The target is proline dehydrogenase from Actinomycetes: MSLKLSALGQALDRDGQKIALDNARAICERAERVGAWVTVDAEDHTTTDSTLSISGDLRVDFPWLGTVVQAYLRRTLADCAELAAVGARVRLCKGAYDEPASVAYRDAAQVTDSYLRCLRVLTAGRGYPMVATHDPVIIAAVPGITRESGRSQGDFEYQMLYGVRDDEQRRLTGAGNHVRVYVPFGTRWYGYFLRRLAERPANLAFFLRALTDRRRARGCAER

The starting design is a 63-residue minibinder with three helices: SGAEVAELMPLLRELAASEDDPRRNFEIFIRKVVEVLRRRNRRAGLPEVDEEDVRDKAYDAML

Predicted starting complex, target first:
């Protein structure tokens, strides 16, 4: 299951971090009793320090706790180094928020390059990398990166949505990889996606920038 | 691409407010995005946008 710390009181002006930590701890205690996994979601960049601090505190008592980091943030390479050193379970995704250029890569090719740099750091560490993407450029690079670190297929996983790139999911599992497949519940995700983009024109602009990766437009001709 | 945002925002707001099937509304939006980007690429002399690539990238945003 995933936790959003903003729903647990993180944004409260007074004691928000402590309140969110206490609520998340109670959830982790219940999850441990029933043998369920918990991953703490990443939200916008303004919450990153608090989220990593809360996740780090929880990991002392719940070493199985998953933490999400976002490759589009300039800080994430350094955060990956710290997480890898402590053996954290880390879900690496690209990022979904419109962030200022001062804190985030805004070009799709830069995001892909950052993703690969972060993944190298995570695979070289003591933790468990979770490669959360459908991007064929990134997926194609994973075997080389894991080979560089001597990491076996049992020591990391891919994560994808149900019904997306089914042939690739079958290819990856057929090759002996762990693939976690998220099944959409009804239409909730689609509605949330549309409302998020409609909320601010800047969110739509971010989405359109993510679609204009020049390498993808040329990749078909190169293969 | 302020022009592309301005062109897409009215449909996006309509679909986001719709009580119709959200998955169908998502697919309608994706097809419109592909149409807009294909027109831009043709004007710029760039390769045609692949709809499946657009859909895959949109799904990454939900991960």
């Amino acid at each position: 299951m995933s936790l959003k710390l903003s729903a647990l009181g993180q944004a409260l002006d007074r004691d928000g971090q402590k309140i969110a930590l206490d609520n998340a701890r109670a959830i982790c205690e219940r999850a441990e009793r029933v043998g369920a996994w918990v991953t703490v979601d990443a939200e916008d960049h303004t919450t990153t320090d608090s989220t990593l601090s809360i996740s780090g505190d929880l990991r002392v008592d719940f070493p199985w706790l998953g933490t999400v980091v976002q490759a589009y943030l300039r800080r994430t390479l350094a955060d990956c180094a710290e997480l890898a050193a402590v053996g954290a379970r880390v879900r690496l995704c690209k990022g979904a928020y419109d962030e200022p250029a001062s804190v985030a890569y805004r070009d799709a090719a830069q995001v892909t390059d950052s993703y690969l740099r972060c993944l190298r750091v995570l695979t070289a560490g003591r933790g468990y990398p979770m490669v959360a993407t459908h991007d064929p450029v990134i997926i194609a690079a994973v075997p080389g990166i894991t080979r560089e670190s001597g990491r076996s297929q049992g020591d990391f996983e891919y994560q994808m949505l149900y019904g997306v790139r089914d042939d690739e999911q079958r290819r990856l599992t057929g090759a002996g990889n762990h693939v976690r497949v998220y099944v959409p519940f009804g239409t909730r995700w689609y509605g949330y996606f549309l409302r998020r983009l409609a909320e601010r024109p800047a969110n739509l602009a971010f989405f359109l920038r993510a679609l204009t990766d020049r390498r993808r437009a040329r990749g078909c001709a190169e293969r | 691409s302020g022009a592309e945002v301005a062109e897409l925002m009215p449909l996006l707001r309509e679909l986001a407010a719709s009580e119709d099937d959200p998955r169908r509304n998502f697919e309608i939006f994706i097809r419109k995005v592909v149409e807009v980007l294909r027109r831009r690429n043709r004007r710029a002399g760039l390769p045609e946008v692949d709809e499946e690539d657009v859909r895959d990238k949109a799904y990454d945003a939900m991960l």

The site has two parts. The binder's first two helices lie against a helical, largely hydrophobic surface running from target W189 to L211. Its third helix leads into a more polar region around target R91, K94, T133 and H134, with L161 and V164 nearby. All structures and binding effects described here come from computation, not experiment.

The first design, A16->R + Y59->Q, is predicted to be severely damaging. Binder Y59 lies against target L161, V164 and Y190. Glutamine keeps L161 and hydrogen bonds to H134, but leaves the other two, while R16 trades target L194 for A198. The whole binder shifts, perhaps because both positions exchange nonpolar surface for polar groups. The starting sequence remains the working design.

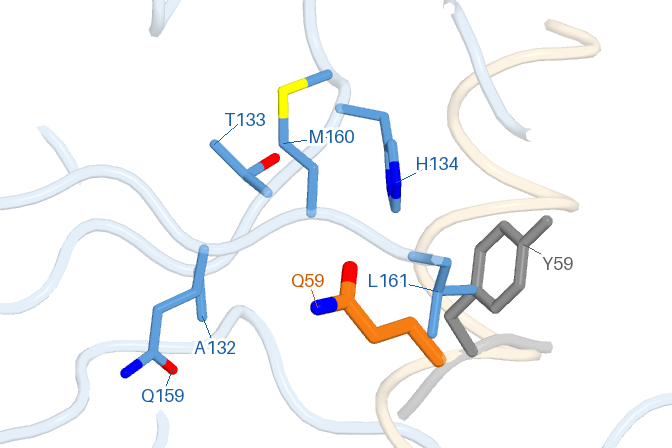
Y59->Q near target H134 and L161, with the old binder laid onto the new pose; in all close-ups the old side chain is gray, the new one orange and the target's residues blue. These views use one predicted model apiece and draw its polar contacts as dashes; some don't hold up in repeat predictions, and the text doesn't count them.

A58->S + Y59->E is predicted to be harmful. Serine still touches target F207, as alanine does. Glutamate keeps V164 and reaches W189, but loses L161 and Y190. A hydroxyl and a charge now sit among hydrophobic neighbors, where shedding water is probably costly.

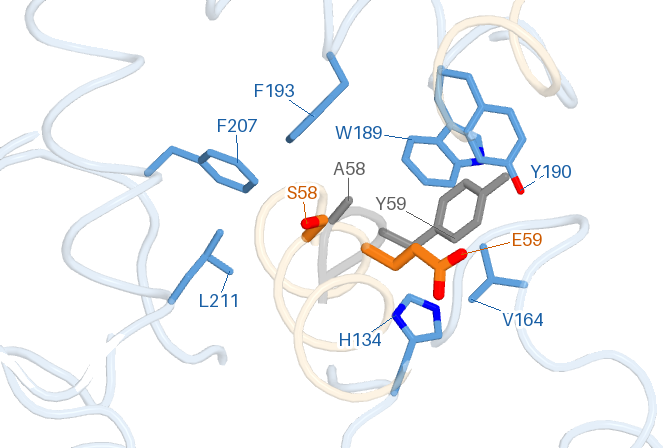
A58->S and Y59->E among target V164, W189, Y190 and F207.

The prediction for L12->F + Y59->F is also damaging. F59 retains the tyrosine's contacts with target L161, V164 and Y190. In the first helix, F12 keeps target L194, L197 and A198 but loses L204. The rigid ring may fit less well than leucine, or the tyrosine hydroxyl may matter in a way the contacts don't show.

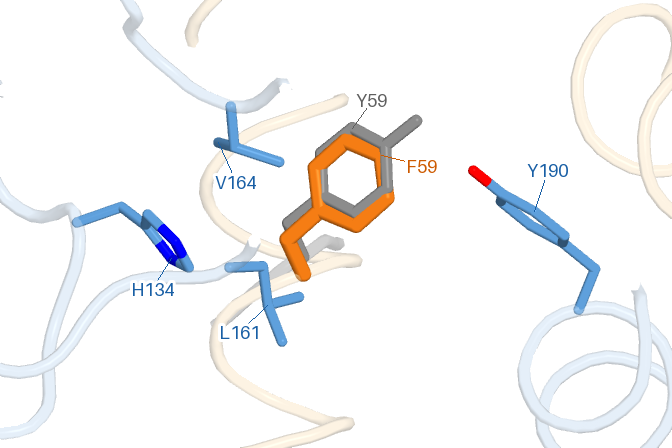
Y59->F beside target L161, V164 and Y190.

P22->H + D60->Y is predicted to be very harmful, and no reliable bound arrangement emerges. In the working design, binder P22 rests against target T187 and Y190, while D60 forms a salt bridge with K94 and hydrogen bonds with T133 and H134, including the H134 backbone. A bulky, neutral tyrosine is unlikely to reproduce that network, though losing the proline may contribute too.

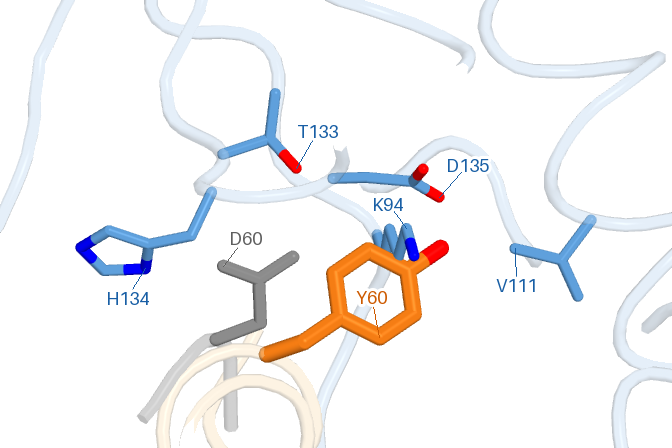
D60->Y near target K94, T133 and H134, with the variant laid onto the earlier design's pose.

With M9->L + Y59->W, the predicted effect is harmful. Tryptophan keeps target L161 and V164 and adds H134 and W189, but gives up Y190. L9 loses target A198, and binder V5 slips off P201. The larger ring's new neighbors apparently fail to offset these losses.

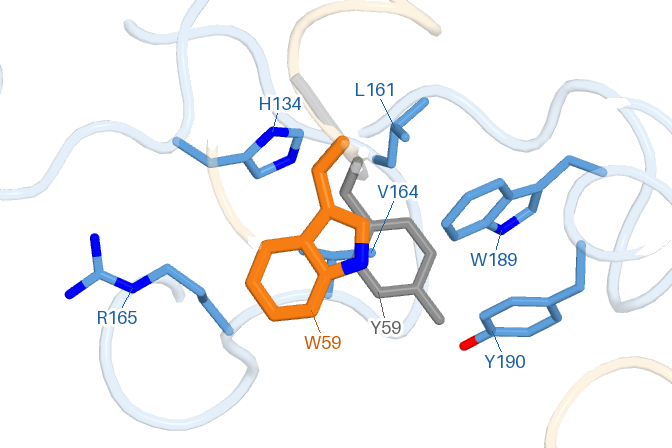
Y59->W among target H134, L161, V164, W189 and Y190.

A16->L + D56->L is predicted to be advantageous. L16 touches the same target residues as alanine, L194 and R195. Binder D56 lies against target R165 without forming a salt bridge, and leucine keeps that contact while adding P136. A nonpolar side chain may suit the proline ring and the arginine's hydrocarbon stem better. Although binder L12 loses target L204, both substitutions enter the working design.

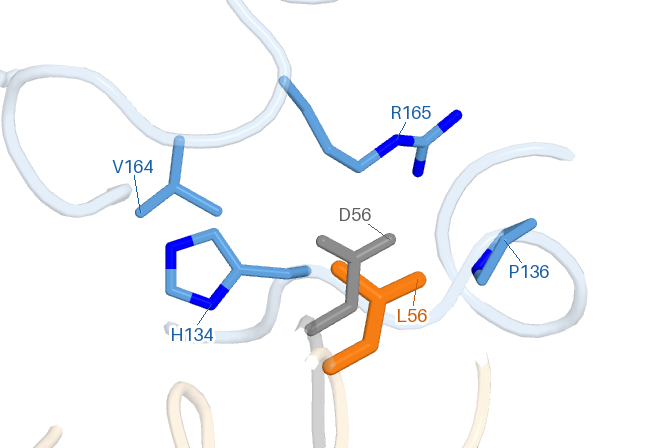
D56->L beside target P136 and R165.

L16->M + D60->S is predicted to be severely damaging. Methionine preserves the contacts with target L194 and R195, but S60 has no lasting contact with the target at all. Binder L56 and Y59 also lose target P136 and H134, respectively. The likelier cause is serine, which is uncharged and probably too short to reach the aspartate's partners.

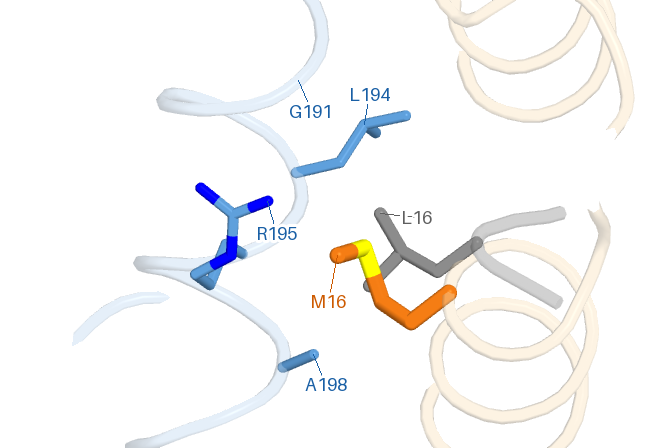
L16->M beside target L194, R195 and A198.

L8->M + N41->M is predicted to be tolerated, with no clear gain. Methionine stands in for leucine against target L208, a plausible swap between similarly sized hydrophobic residues. Binder position 41 has no stable hold on the target either way. The working design stays as it is.

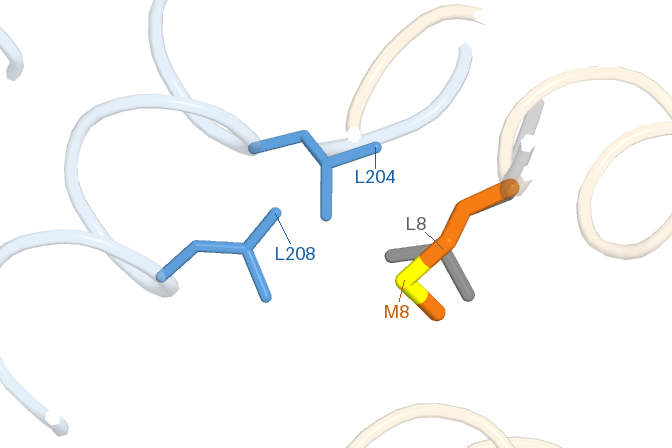
L8->M near target L204 and L208.

For L16->A + L46->W, the prediction is helpful. Alanine returns with the same neighbors, target L194 and R195, and binder L12 regains L204. In the binder's loop, L46 makes no steady contact, whereas tryptophan reaches target A217. Binder P47 now meets target R216, and binder R40 hydrogen bonds to T212. The large ring may help seat the loop and so extend the interface. Both substitutions are carried forward.

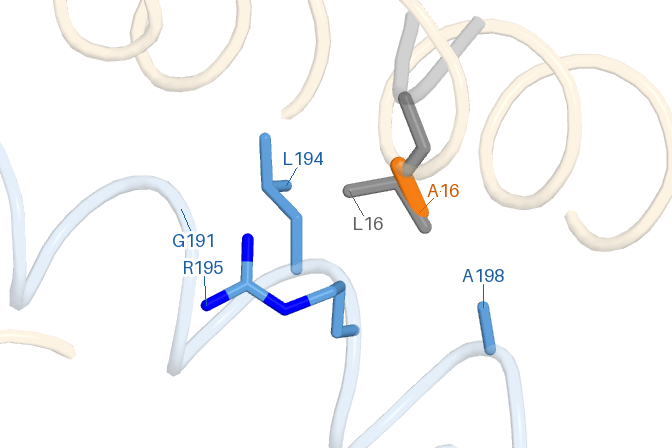
L16->A near target L194, R195 and A198.

A16->G + P47->R is predicted to be harmless but no improvement, so neither is kept. Glycine replaces alanine's packing with a backbone hydrogen bond to target R195. R47 only grazes target R216, where proline lies against both R216 and A217. That particular proline contact seems dispensable.

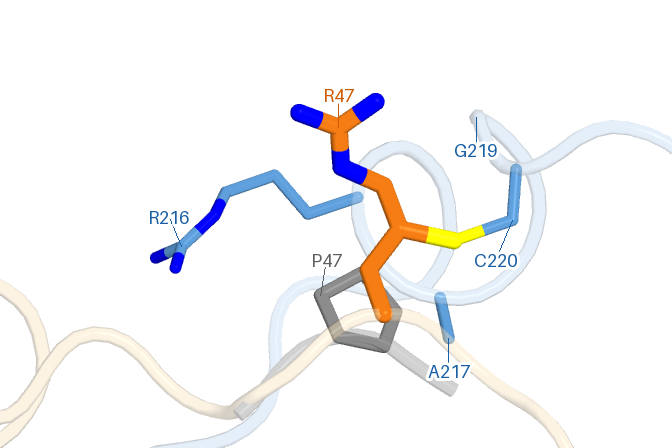
P47->R near target R216 and A217.

L12->W + L63->D is predicted to be highly damaging, leaving the binder without a dependable placement. Binder L12 normally nestles among target L194, L197, A198 and L204, where tryptophan may be too large. The terminal L63 tucks against target A132, T133, H134, L161 and Y182, and aspartate would put a charge in that partly hydrophobic pocket. Either could explain the result.

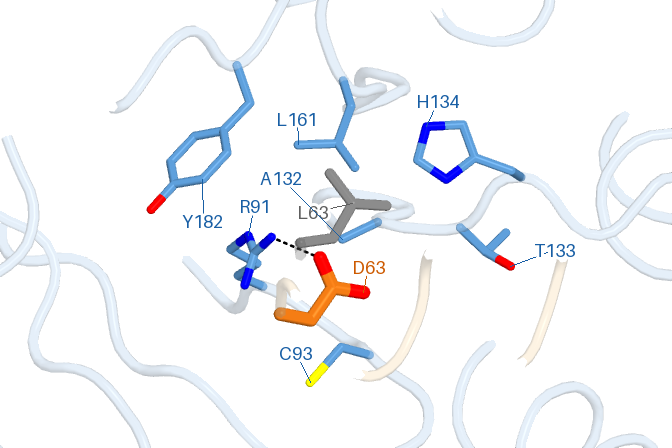
L63->D near target R91, A132, H134, L161 and Y182.

The pair M9->W + A61->M is predicted to be advantageous. W9 keeps target A198 and P201 and exchanges L204 for R200. Binder A61 only brushes the target, but methionine reaches A96, F206 and F207, and its backbone hydrogen bonds to R196. A long, flexible side chain plausibly fills space beside the aromatic rings that alanine leaves open. The two substitutions share the credit, and both join the working design.

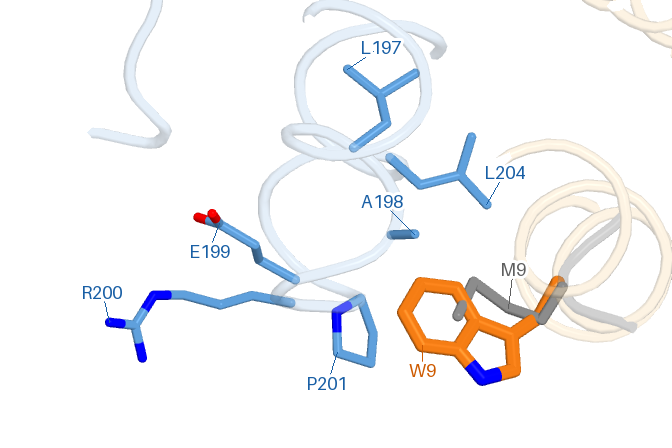
M9->W beside target A198, R200, P201 and L204.

D60->N + M61->Q is predicted to be very harmful. Asparagine has nearly the shape of aspartate and still hydrogen bonds to target H134, but the K94 salt bridge and the T133 bond disappear. Q61 keeps methionine's side-chain neighbors, though it sets a polar amide against them and loses the backbone bond to target R196. Shape alone appears insufficient here.

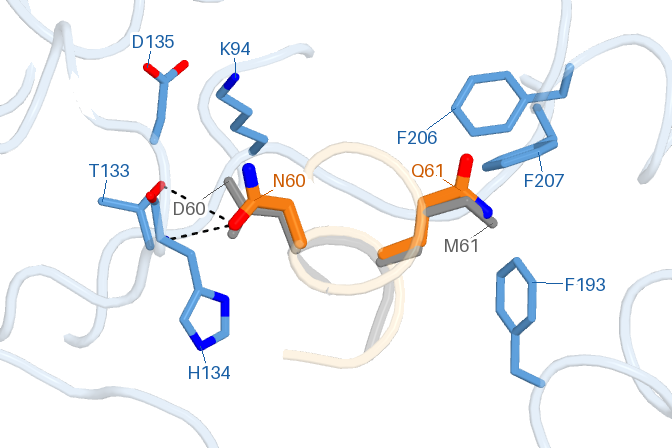
D60->N and M61->Q among target K94, T133, H134, F206 and F207.

L8->R + L63->P is predicted to be severely damaging. R8 still touches target L208, now bringing a charge to a hydrophobic contact. Proline loses leucine's pocket contacts and the backbone hydrogen bond to target R91, which it merely skims. Binder D60 also ends up close to target D135, where the like charges may repel.

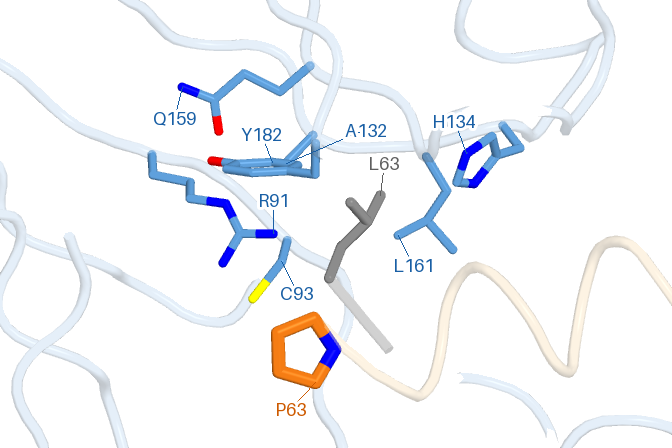
L63->P near target R91, A132, L161 and Y182.

The predicted effect of K57->Q + D60->N is strongly harmful. Q57 keeps target F207 and L211 but loses F206, which the longer lysine reaches. N60 hydrogen bonds to target T133 and the H134 backbone, yet again cannot form the K94 salt bridge. With both asparagine designs faring so poorly, the negative charge looks important.

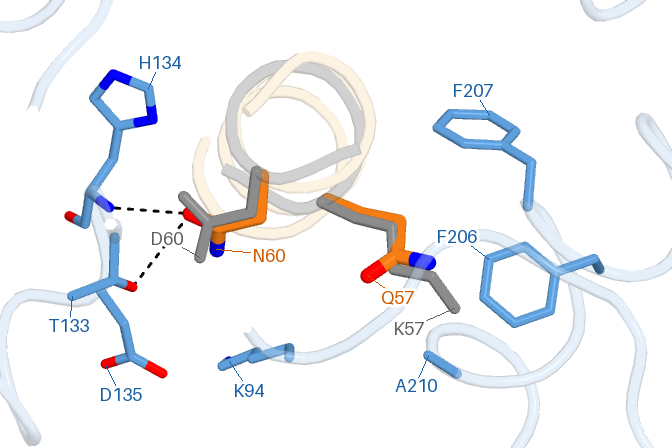
K57->Q and D60->N near target K94, T133, H134, F206 and F207.

E4->D + L56->Y is predicted to be tolerated and leaves the working design unchanged. Either acid at binder position 4 makes only glancing contact with target L208. Y56 keeps target P136 and trades H134 for R165, suggesting that an aromatic ring can cover this patch about as well as leucine.

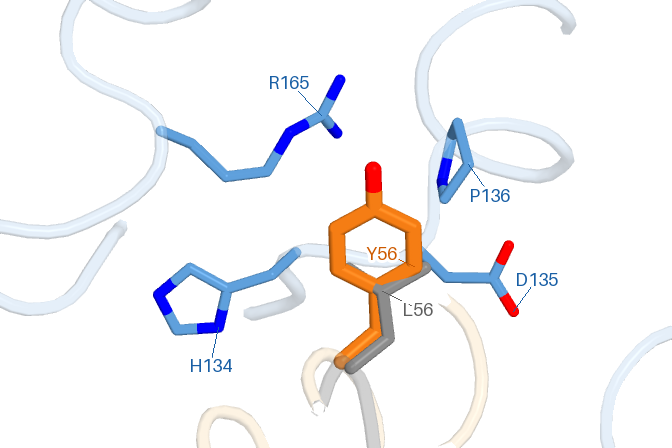
L56->Y beside target H134, P136 and R165.

F29->Y + D60->H is predicted to be very damaging. Histidine touches target K94 but makes neither the salt bridge nor the aspartate's hydrogen bonds. Y29 keeps target L194 and gains L204, while losing F193, L197 and F207, perhaps because its hydroxyl fits poorly on such an oily surface.

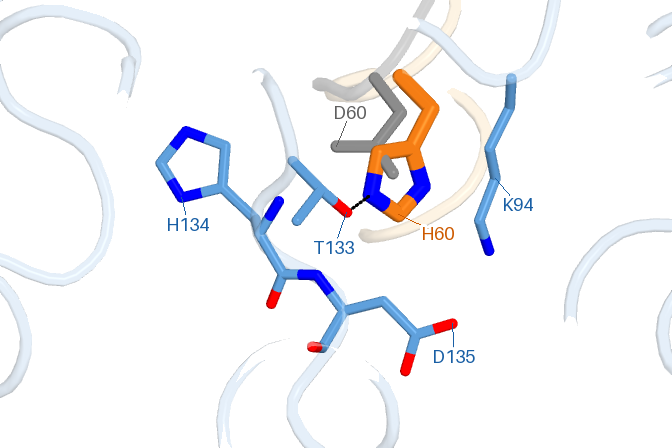
D60->H near target K94, T133 and H134.

R13->E + F26->Y is predicted to be harmful. Binder R13 rests against target A198, and the shorter, oppositely charged glutamate loses that contact. Y26 keeps target W189, Y190 and F193, but binder F29 loses F207. The contacts don't settle whether the charge reversal or the added hydroxyl matters more.

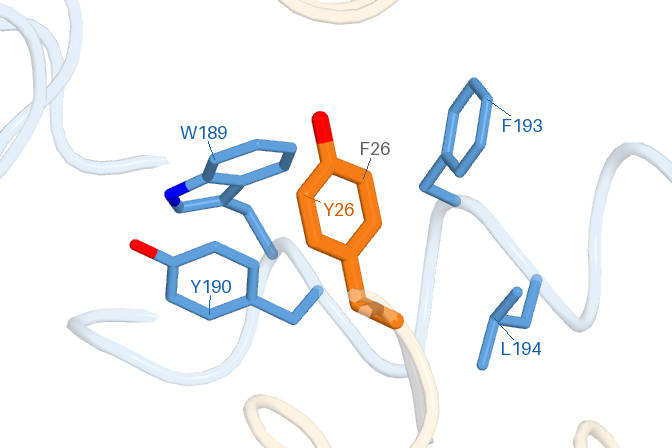
F26->Y beside target W189, Y190 and F193.

The best design overall therefore carries M9->W + L46->W + D56->L + A61->M. It is predicted to bind far better than the start, with a confidently modelled interface in which W46 now lies against target R215.

Its sequence is: SGAEVAELWPLLRELAASEDDPRRNFEIFIRKVVEVLRRRNRRAGWPEVDEEDVRLKAYDMML

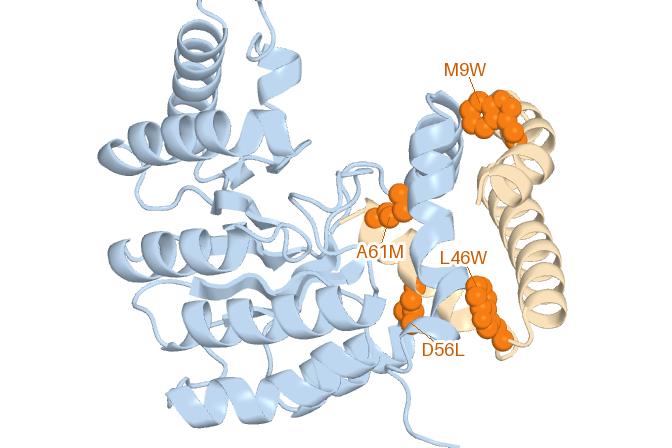
The final complex, with the target pale blue, the binder pale orange and the side chains that differ from the start as orange spheres.

For this target, the predictions most consistently favor aspartate at binder position 60, pairing with target K94 and hydrogen bonding to T133 and H134. Every design replacing it fares far worse, although each also carries a second substitution. Around it, they favor tyrosine at binder 59, methionine at 61 against target F206 and F207, and leucine at 63 in the pocket by L161 and Y182. Leucine or tyrosine suits binder 56, beside target P136.

Along the target's helical surface, the predictions favor hydrophobic cover from binder L12, F26 and F29, with leucine or methionine at 8. Tryptophans at 9 and 46 appear in improved designs, while position 16 accepts small residues as well as leucine. The changes they suggest avoiding are loss of the charge at 60, aromatic rings at 12, aspartate or proline at 63, and new polar groups within the hydrophobic contacts.